Redesigning a minibinder against rubrerythrin: stepwise changes at a helical site

The target is bacterial rubrerythrin, and the site is a largely greasy face built from several helices. L78, Y79, A82, I83, I120, V121, L147 and I150 offer oily and aromatic surface, and a loop adds Y87, V88 and F89. Set into this surface are charged residues, notably K117 and D118. The chemical problem is to cover the greasy area closely without burying those charges unpaired.

Everything said here about structure and binding is inferred by computation; none of it has been observed in an experiment.

Target sequence: MPIVFNAAEAFEMAQQIERNGARFYRKAADSNPAEASFLRQLADQEDEHLATFTELKNALPDRASESTAHDPDGEGSLYLQAIASGYVFDPKRDPSAILAGNETFQQIATTAIGLEKDSIVFYSGLKIVTLQQLGRDKLDLIIAEELQHIAWLSQKLDSK
Starting binder sequence: SRAKELYEEIIKIVKENDSVDEIYDAFMKKFDEFLEKKFEDPDDFDFRDKESYEKFNPEELEELKSFLRVFVLFFFLDKETILYLLKIFRDAQ

The two are predicted to dock like this:
């Protein structure tokens, strides 16, 4: 029996990714006074994304727990399941738990950029299960904002 | 870094080939060569199986992540969008 991944589960994972990201940035800000305002700004944007994913999940029709018809060969669903259950892309794992509190900004930013890349990849795949155009537009906006996070983090690294 | 070099190589493959099949074949050849470091048959790697990931040390896991990111992007996105993202991922290494 094939393992089935549905839109509700995908949005719950997106919520967890955003919740973990906000926690990561706030913990990093607590131990990096020089960049704390910047890091907290990123955390606040992650909270806005969490609210958006909560809205998208709540707007799902009653049958959203079922497999999506847009994935007839099941390949998109298998990928999302691999992300959800994969050691490398585990949205349930809290990346803030790896912060000891003595990291340099370079270490924090390098880790954050990797997390942002992973979220962009996950959200790109999430568009497969996002059937409404408004939801797809919101995903495009969130992806663009995560790319902006990478740009800002990279600029900060280059200035150091 | 190994990840930056990988992104540069893939960007070149995408730019230098007009055929999606040629791009995919060239990418998968690189990915299979990487997997052969830990698997006699690259098809034995199962991205859904936690035990497959346990064969890699942390540095190798970062390279694997980069391969998986690229694999996923080819699956869902067009050539122009993939190039855009790859350049950002490369420059952010």
């Amino acid at each position: 029996m094939p393992i089935v991944f549905n839109a509700a589960e995908a949005f719950e994972m997106a919520q967890q990714i955003e919740r973990n990201g906000a926690r990561f940035y706030r913990k990093a800000a607590d131990s990096n006074p020089a960049e704390a305002s910047f890091l907290r700004q990123l955390a606040d944007q992650e909270d806005e994304h969490l609210a958006t994913f909560t809205e998208l999940k709540n707007a799902l029709p009653d049958r959203a727990s079922e497999s999506t018809a847009h994935d007839p060969d099941g390949e998109g669903s298998l990928y999302l399941q691999a992300i959800a259950s994969g050691y490398v892309f585990d949205p349930k794992r809290d990346p803030s738990a790896i912060l000891a509190g003595n990291e340099t900004f370079q270490q924090i930013a390098t880790t954050a950029i990797g997390l942002e890349k992973d979220s962009i990849v996950f959200y790109s795949g999430l568009k497969i299960v996002t059937l409404q155009q408004l939801g797809r537009d919101k995903l495009d906006l969130i992806i663009a904002e995560e790319l902006q996070h990478i740009a800002w983090l990279s600029q900060k690294l280059d200035s150091k | 870094s190994r990840a930056k070099e990988l992104y540069e190589e893939i960007i070149k493959i995408v730019k230098e080939n007009d055929s999606v099949d040629e791009i995919y074949d060239a990418f998968m050849k690189k990915f299979d060569e990487f997997l052969e470091k830990k698997f006699e048959d690259p098809d034995d790697f199962d991205f859904r199986d936690k035990e497959s990931y346990e064969k890699f040390n942390p540095e190798e896991l970062e390279e694997l992540k980069s391969f998986l990111r690229v694999f996923v992007l080819f699956f869902f996105l067009d050539k122009e969008t993939i190039l855009y993202l790859l350049k950002i991922f490369r420059d952010a290494q």

The binder is a small helical protein of 93 residues. Each step below alters the parent, meaning the best design so far.

1. The change is F89→Y, on the binder's helix 5. It is predicted to weaken binding greatly, so the parent stays. In the parent, F89 packs against target K117, I120 and V121, while its backbone hydrogen-bonds to K117. The model cannot place the tyrosine reliably. A likely reason is that the added hydroxyl makes the ring larger and more polar than this greasy spot suits.

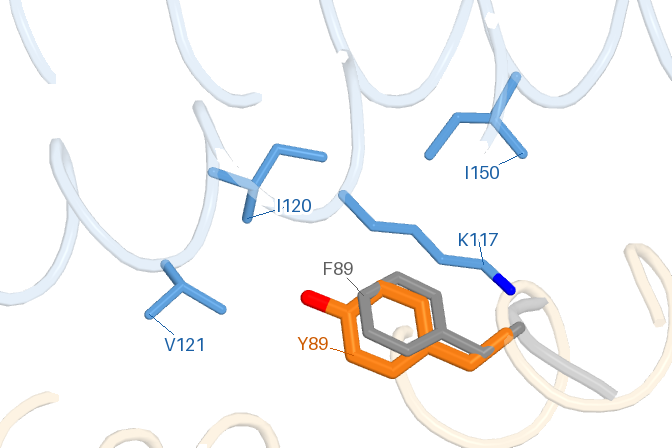
Close-up of F89→Y, with the old side chain gray, the new one orange and target residues K117, I120, V121 and I150 blue. The close-ups each come from a single predicted structure, whose polar contacts are dashed; the description keeps to bonds found in a majority of the models.

2. The change is R69→W, on helix 4. The modelled interface deteriorates badly, and the parent is kept. R69 forms a salt bridge with target D118, hydrogen-bonds to the backbone of G114 and packs on K117 and V121, although its positive charge also sits close to that of K117. No dependable position emerges for the tryptophan. Its bulk is probably hard to fit here.

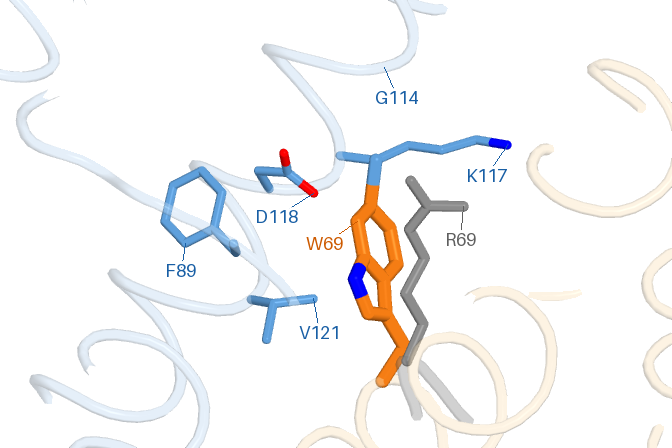
Close-up of R69→W, with target residues F89, G114, K117, D118 and V121.

3. Three changes come together: R48→L in a loop, R69→Y on helix 4 and I88→V on helix 5. The trio is predicted to bind more tightly and becomes the parent. R48 had only marginal contact with the target, whereas L48 packs on P2, L78, Q81 and A82. Y69 gives up the salt bridge but hydrogen-bonds to D118 and packs on it and V121. V88 touches I150 where I88 touched L147. Nearby, binder F47 and F71 gain contact with Y79, and V72 with I83. Leucine probably suits the greasy patch better than arginine, but the credit cannot be divided among the three.

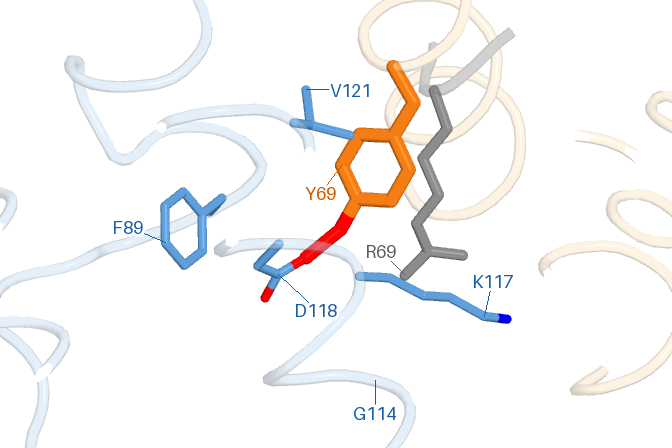
Close-up of R69→Y, with target residues F89, G114, K117, D118 and V121.

4. The changes are D49→F and A92→V, both in loops, and K65→R on helix 4. Together they are predicted to bind much more weakly, and the parent stands. D49 and A92 make only slight contact, near Y87 and near I113 and K117 respectively. K65 does more, packing on target V88 and F89 and pairing with D118. None of the new side chains can be placed with confidence. Arginine keeps the positive charge, so the contacts do not show which change does the harm.

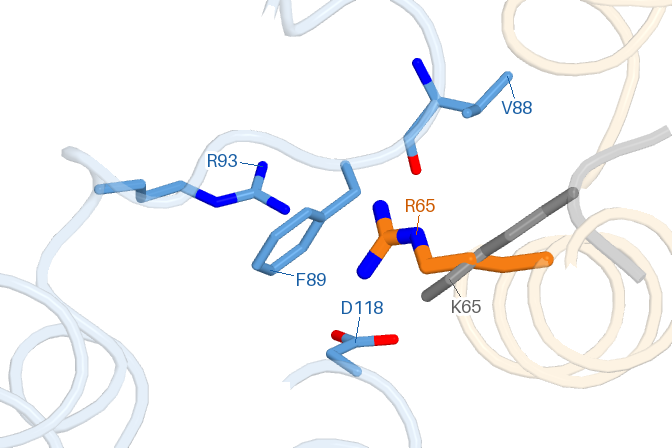
Close-up of K65→R laid onto the parent's pose, with target residues V88, F89, R93 and D118.

5. The change is L77→N, in a loop. It is predicted to weaken binding by a large margin, leaving the parent in place. L77 has only light contact with target S124 and K127, and the asparagine's position is uncertain. Swapping a greasy side chain for a polar one may be part of the cause, but such slender contacts do not explain so large a drop.

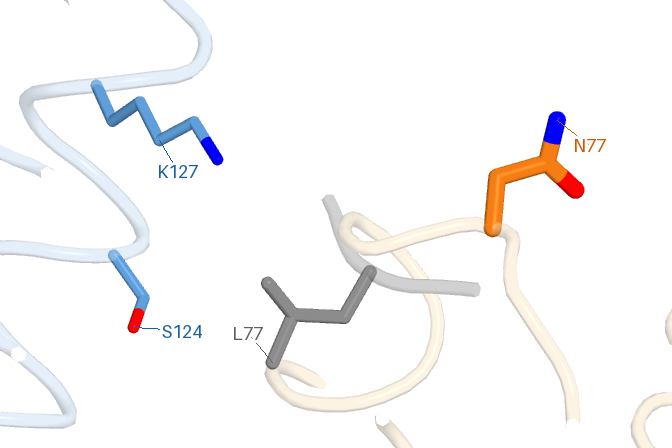
Close-up of L77→N, with target residues S124 and K127.

6. The changes are Y69→R and F75→W on helix 4, and L85→R on helix 5. The modelled interface deteriorates severely, so none is carried forward. In the parent, Y69 hydrogen-bonds to D118 and packs on it and V121, F75 lies against D71, E75 and G76, and L85 packs on I120 and L147. All three replacements lack a trustworthy placement. A charge at 85, facing two greasy target residues, is a plausible cost, though the step does not isolate it.

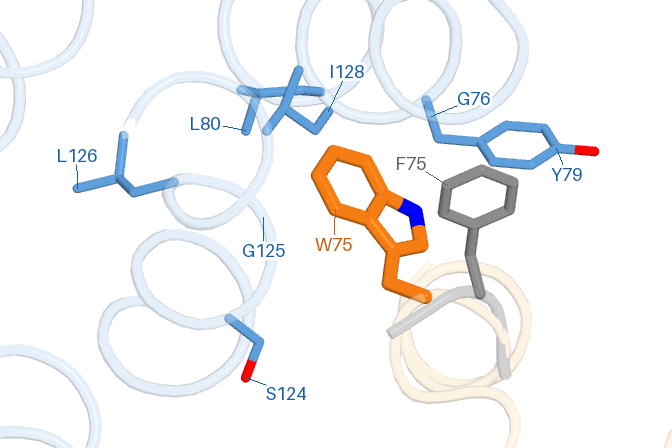
Close-up of F75→W laid onto the parent's pose, with target residues G76, Y79, L80, S124, G125, L126 and I128.

7. The change is L48→I, in the loop. Binding is predicted to be far weaker, and the parent remains. The isoleucine keeps contact with L78 and Q81 but loses P2 and A82. Elsewhere, L68 gains Y79 and V88 gains L147, while L85 loses I120. The two side chains match in size and greasiness, so their different shapes are the likely cause, though the lost contacts look modest beside the size of the drop.

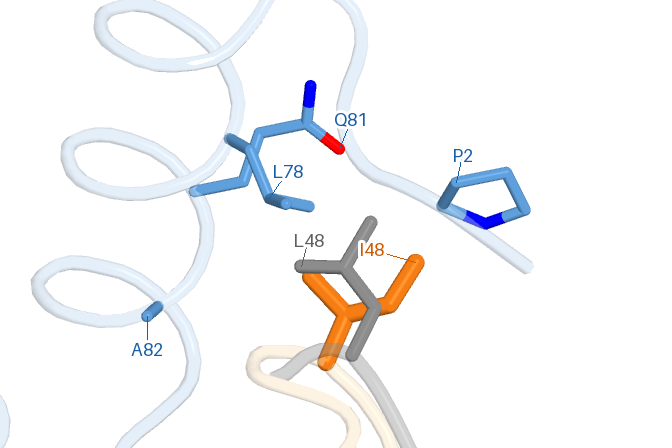
Close-up of L48→I, with target residues P2, L78, Q81 and A82.

8. The change is K65→N, on helix 4. It is predicted to weaken binding, and the parent is retained. N65 still packs on target V88 but loses both its contact with target F89 and the salt bridge with D118. Binder F89 also loses its backbone hydrogen bond to K117, while L68 gains A82 and Y69 gains I83. Asparagine is short and neutral, so it probably cannot replace the lost pairing with D118, and it makes no new polar contact in exchange.

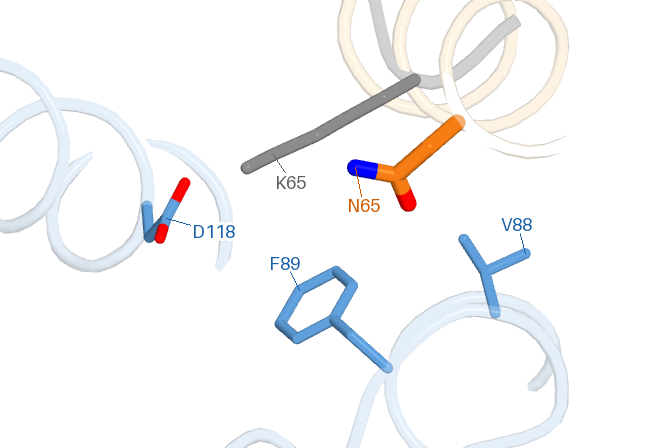
Close-up of K65→N, with target residues V88, F89 and D118.

9. The change is F89→W, on helix 5. The modelled interface deteriorates, and the parent holds. W89 still packs on K117 and V121, but the backbone hydrogen bond to K117 disappears. L48 also loses A82. There are gains too: Y7 hydrogen-bonds to K117, Y69 reaches I83 and F75 reaches Y79. As with tyrosine in step 1, the new ring system is larger and carries a polar group, which may again be the difficulty.

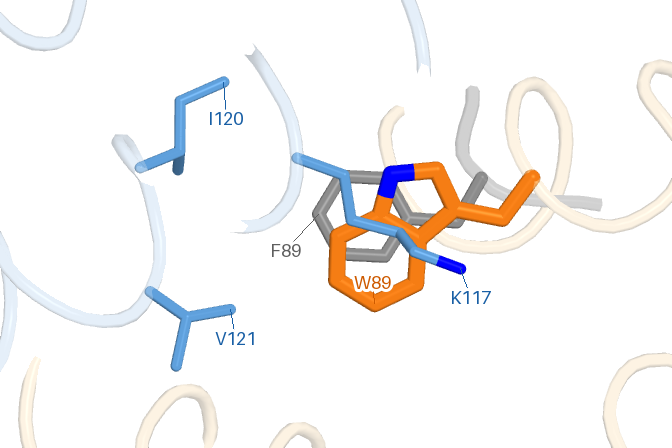
Close-up of F89→W, with target residues K117, I120 and V121.

10. The change is Y53→R, on helix 3. It is predicted to bind much more weakly, so the parent is unchanged. Y53 packs on target Y87 and V88, and the arginine has no clear resting place in the model. Giving up an aromatic ring for a charged chain beside these two residues is the probable cost.

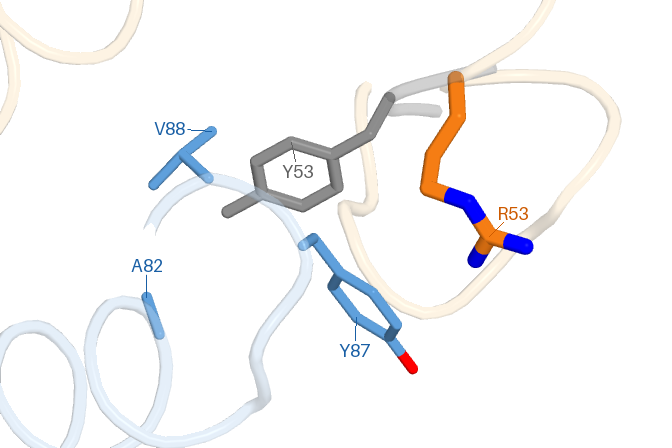
Close-up of Y53→R laid onto the parent's pose, with target residues A82, Y87 and V88.

11. The change is I82→V, on helix 5. It is predicted to strengthen binding and becomes the parent. Neither side chain has lasting contact with the target, so any effect must be indirect. Y69 gains I83, L73 gains V121 and V88 gains L147, while Y24 loses a hydrogen bond to E75. The slightly smaller valine may let neighboring parts of the binder settle differently, but the contacts do not establish this.

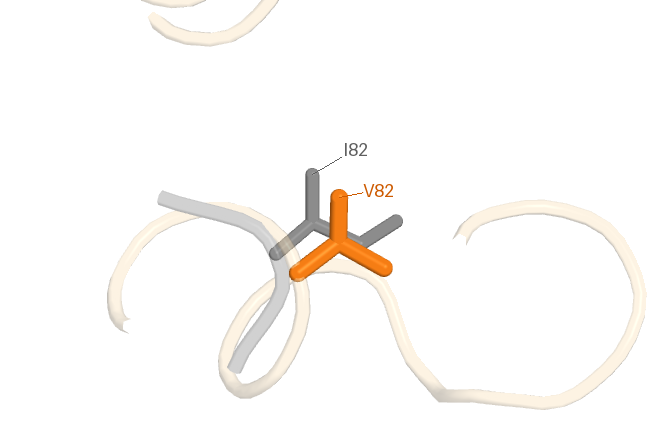
Close-up of I82→V, where no target residue lies near enough to be drawn.

12. The change is L85→I, on helix 5. The modelled interface improves greatly, and this design becomes the parent. The isoleucine packs on I120 and L147, just as the leucine did. The differences lie elsewhere: K65 gains a hydrogen bond to the backbone of target V88, and binder F89 gains contact with I150. Size and greasiness are unchanged, so a better-suited shape is a reasonable guess, but the contacts only partly account for so large a gain.

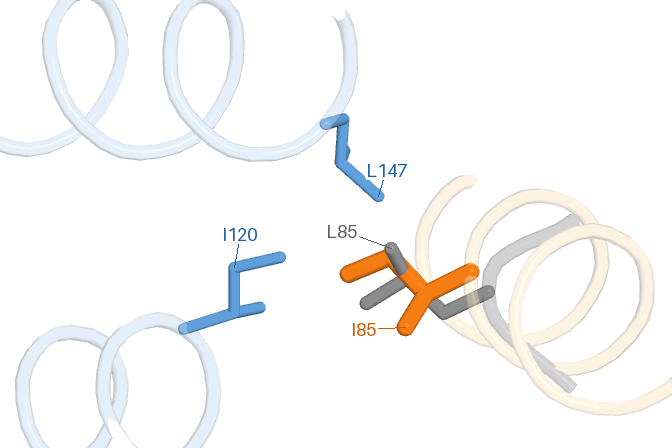
Close-up of L85→I, with target residues I120 and L147.

13. The change is L68→A, on helix 4. Binding is predicted to be weaker, and the parent stays. L68 packs on A82, I83 and V88; the alanine keeps only V88. F47 also loses L78 and Y79, and Y69 loses I83, although V72 gains I83. The likely reason is size, since alanine is too small to fill the space leucine occupied.

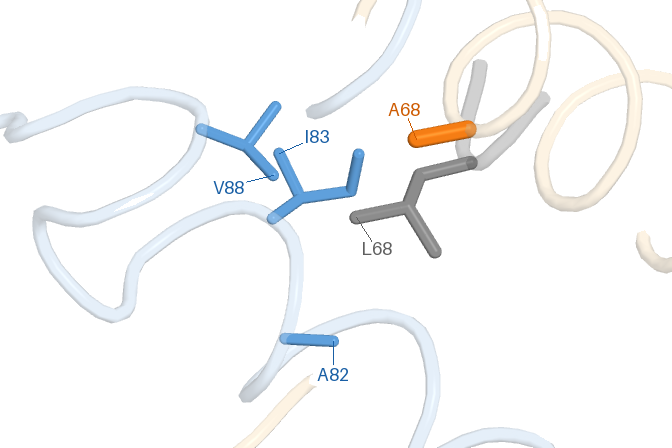
Close-up of L68→A, with target residues A82, I83 and V88.

14. The changes are E5→K on helix 1, D43→K in a loop and S52→D on helix 3. Together they are predicted to weaken binding greatly, and the parent is kept. None of the original residues has lasting contact with the target, and the replacements cannot be positioned reliably. All three alter charge, which might disturb the binder itself, but the contacts give no explanation.

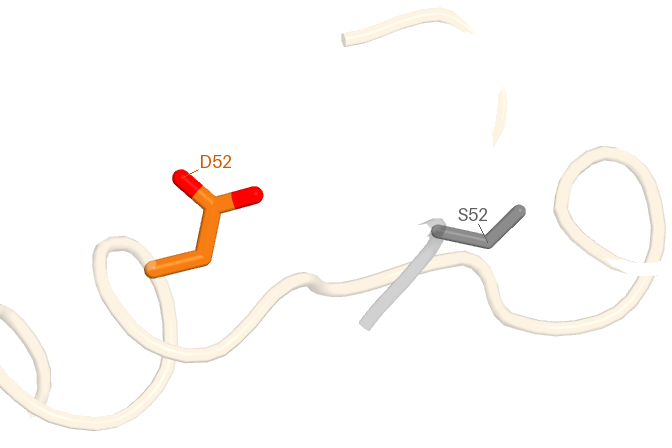
Close-up of S52→D laid onto the parent's pose, where no target residue lies near enough to be drawn.

15. The change is F71→I, on helix 4. Predicted binding is essentially unchanged, so the parent is not replaced. Both side chains pack on target Y79. A greasy side chain seems to be enough here, with no evident need for an aromatic ring.

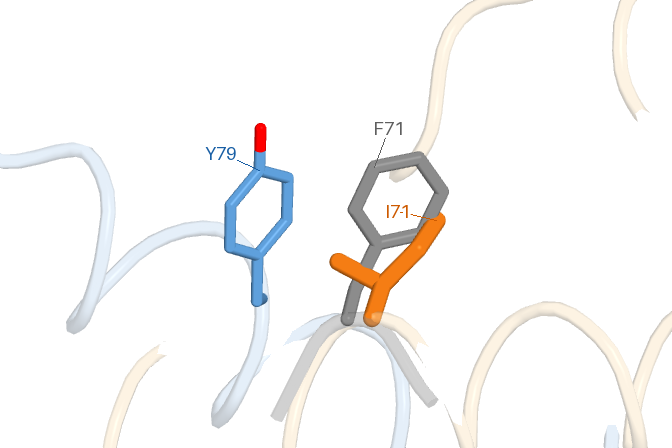
Close-up of F71→I, with target residue Y79.

16. The changes are F47→L in a loop, with K65→H and F71→M on helix 4. The modelled interface comes out about level, and the parent stays. L47 keeps L78, Y79 and A82, and M71 keeps Y79. H65 loses the salt bridge with D118 but still packs on V88 and hydrogen-bonds to the backbone of Y87. V72 gains I83, whereas L68 loses I83 and V88, and Y69 loses I83. These gains and losses may roughly cancel.

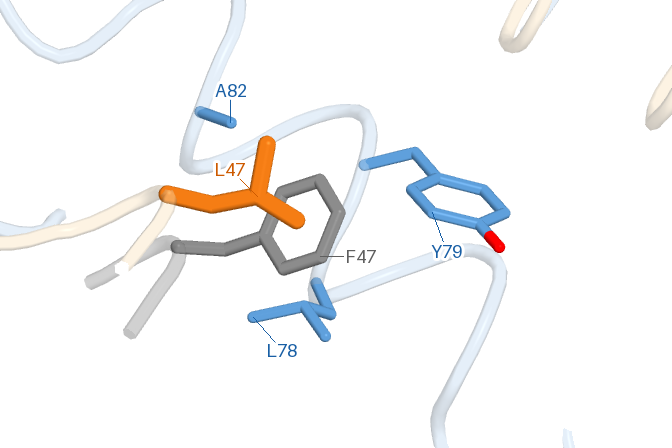
Close-up of F47→L, with target residues L78, Y79 and A82.

The best design overall is the one from step 12. It carries R48→L, R69→Y, I82→V, L85→I and I88→V, and is predicted to bind far more tightly than the starting design.

Final binder sequence: SRAKELYEEIIKIVKENDSVDEIYDAFMKKFDEFLEKKFEDPDDFDFLDKESYEKFNPEELEELKSFLYVFVLFFFLDKETVLYILKVFRDAQ

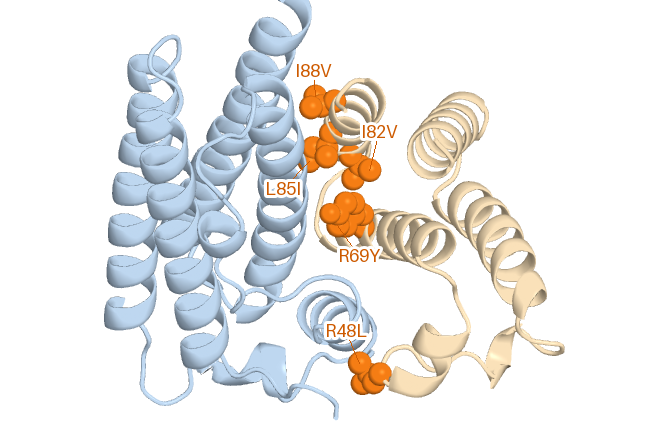
The whole final complex, with the target pale blue, the binder pale orange and the side chains that differ from the start shown as orange spheres.

What this target wants from a binder

The predictions favor a greasy surface, closely matched in shape, with a few well-placed polar groups. On helix 5, position 89 favors phenylalanine over tyrosine or tryptophan against K117 and V121, and position 85 favors isoleucine over leucine against I120 and L147. On helix 4, position 68 wants a side chain larger than alanine, while position 71 accepts phenylalanine or isoleucine against Y79. In the loops, leucine is favored over isoleucine at 48 and over asparagine at 77. On helix 3, Y53 is favored over arginine beside Y87 and V88.

Near D118, lysine at 65 is favored over asparagine. Histidine there held level only alongside other changes, and arginine was tried only in a losing trio. At 69, tryptophan looks unsuitable. Tyrosine arrived in a winning trio and arginine returned in a losing one, so the preference for tyrosine is suggestive rather than isolated.

The predictions advise against adding polar groups or bulk at 89, shrinking 68, or placing a charge at 53. They also warn against treating residues away from the target as free to change: valine at 82 helped without touching it, and three charge changes at distant positions together did harm.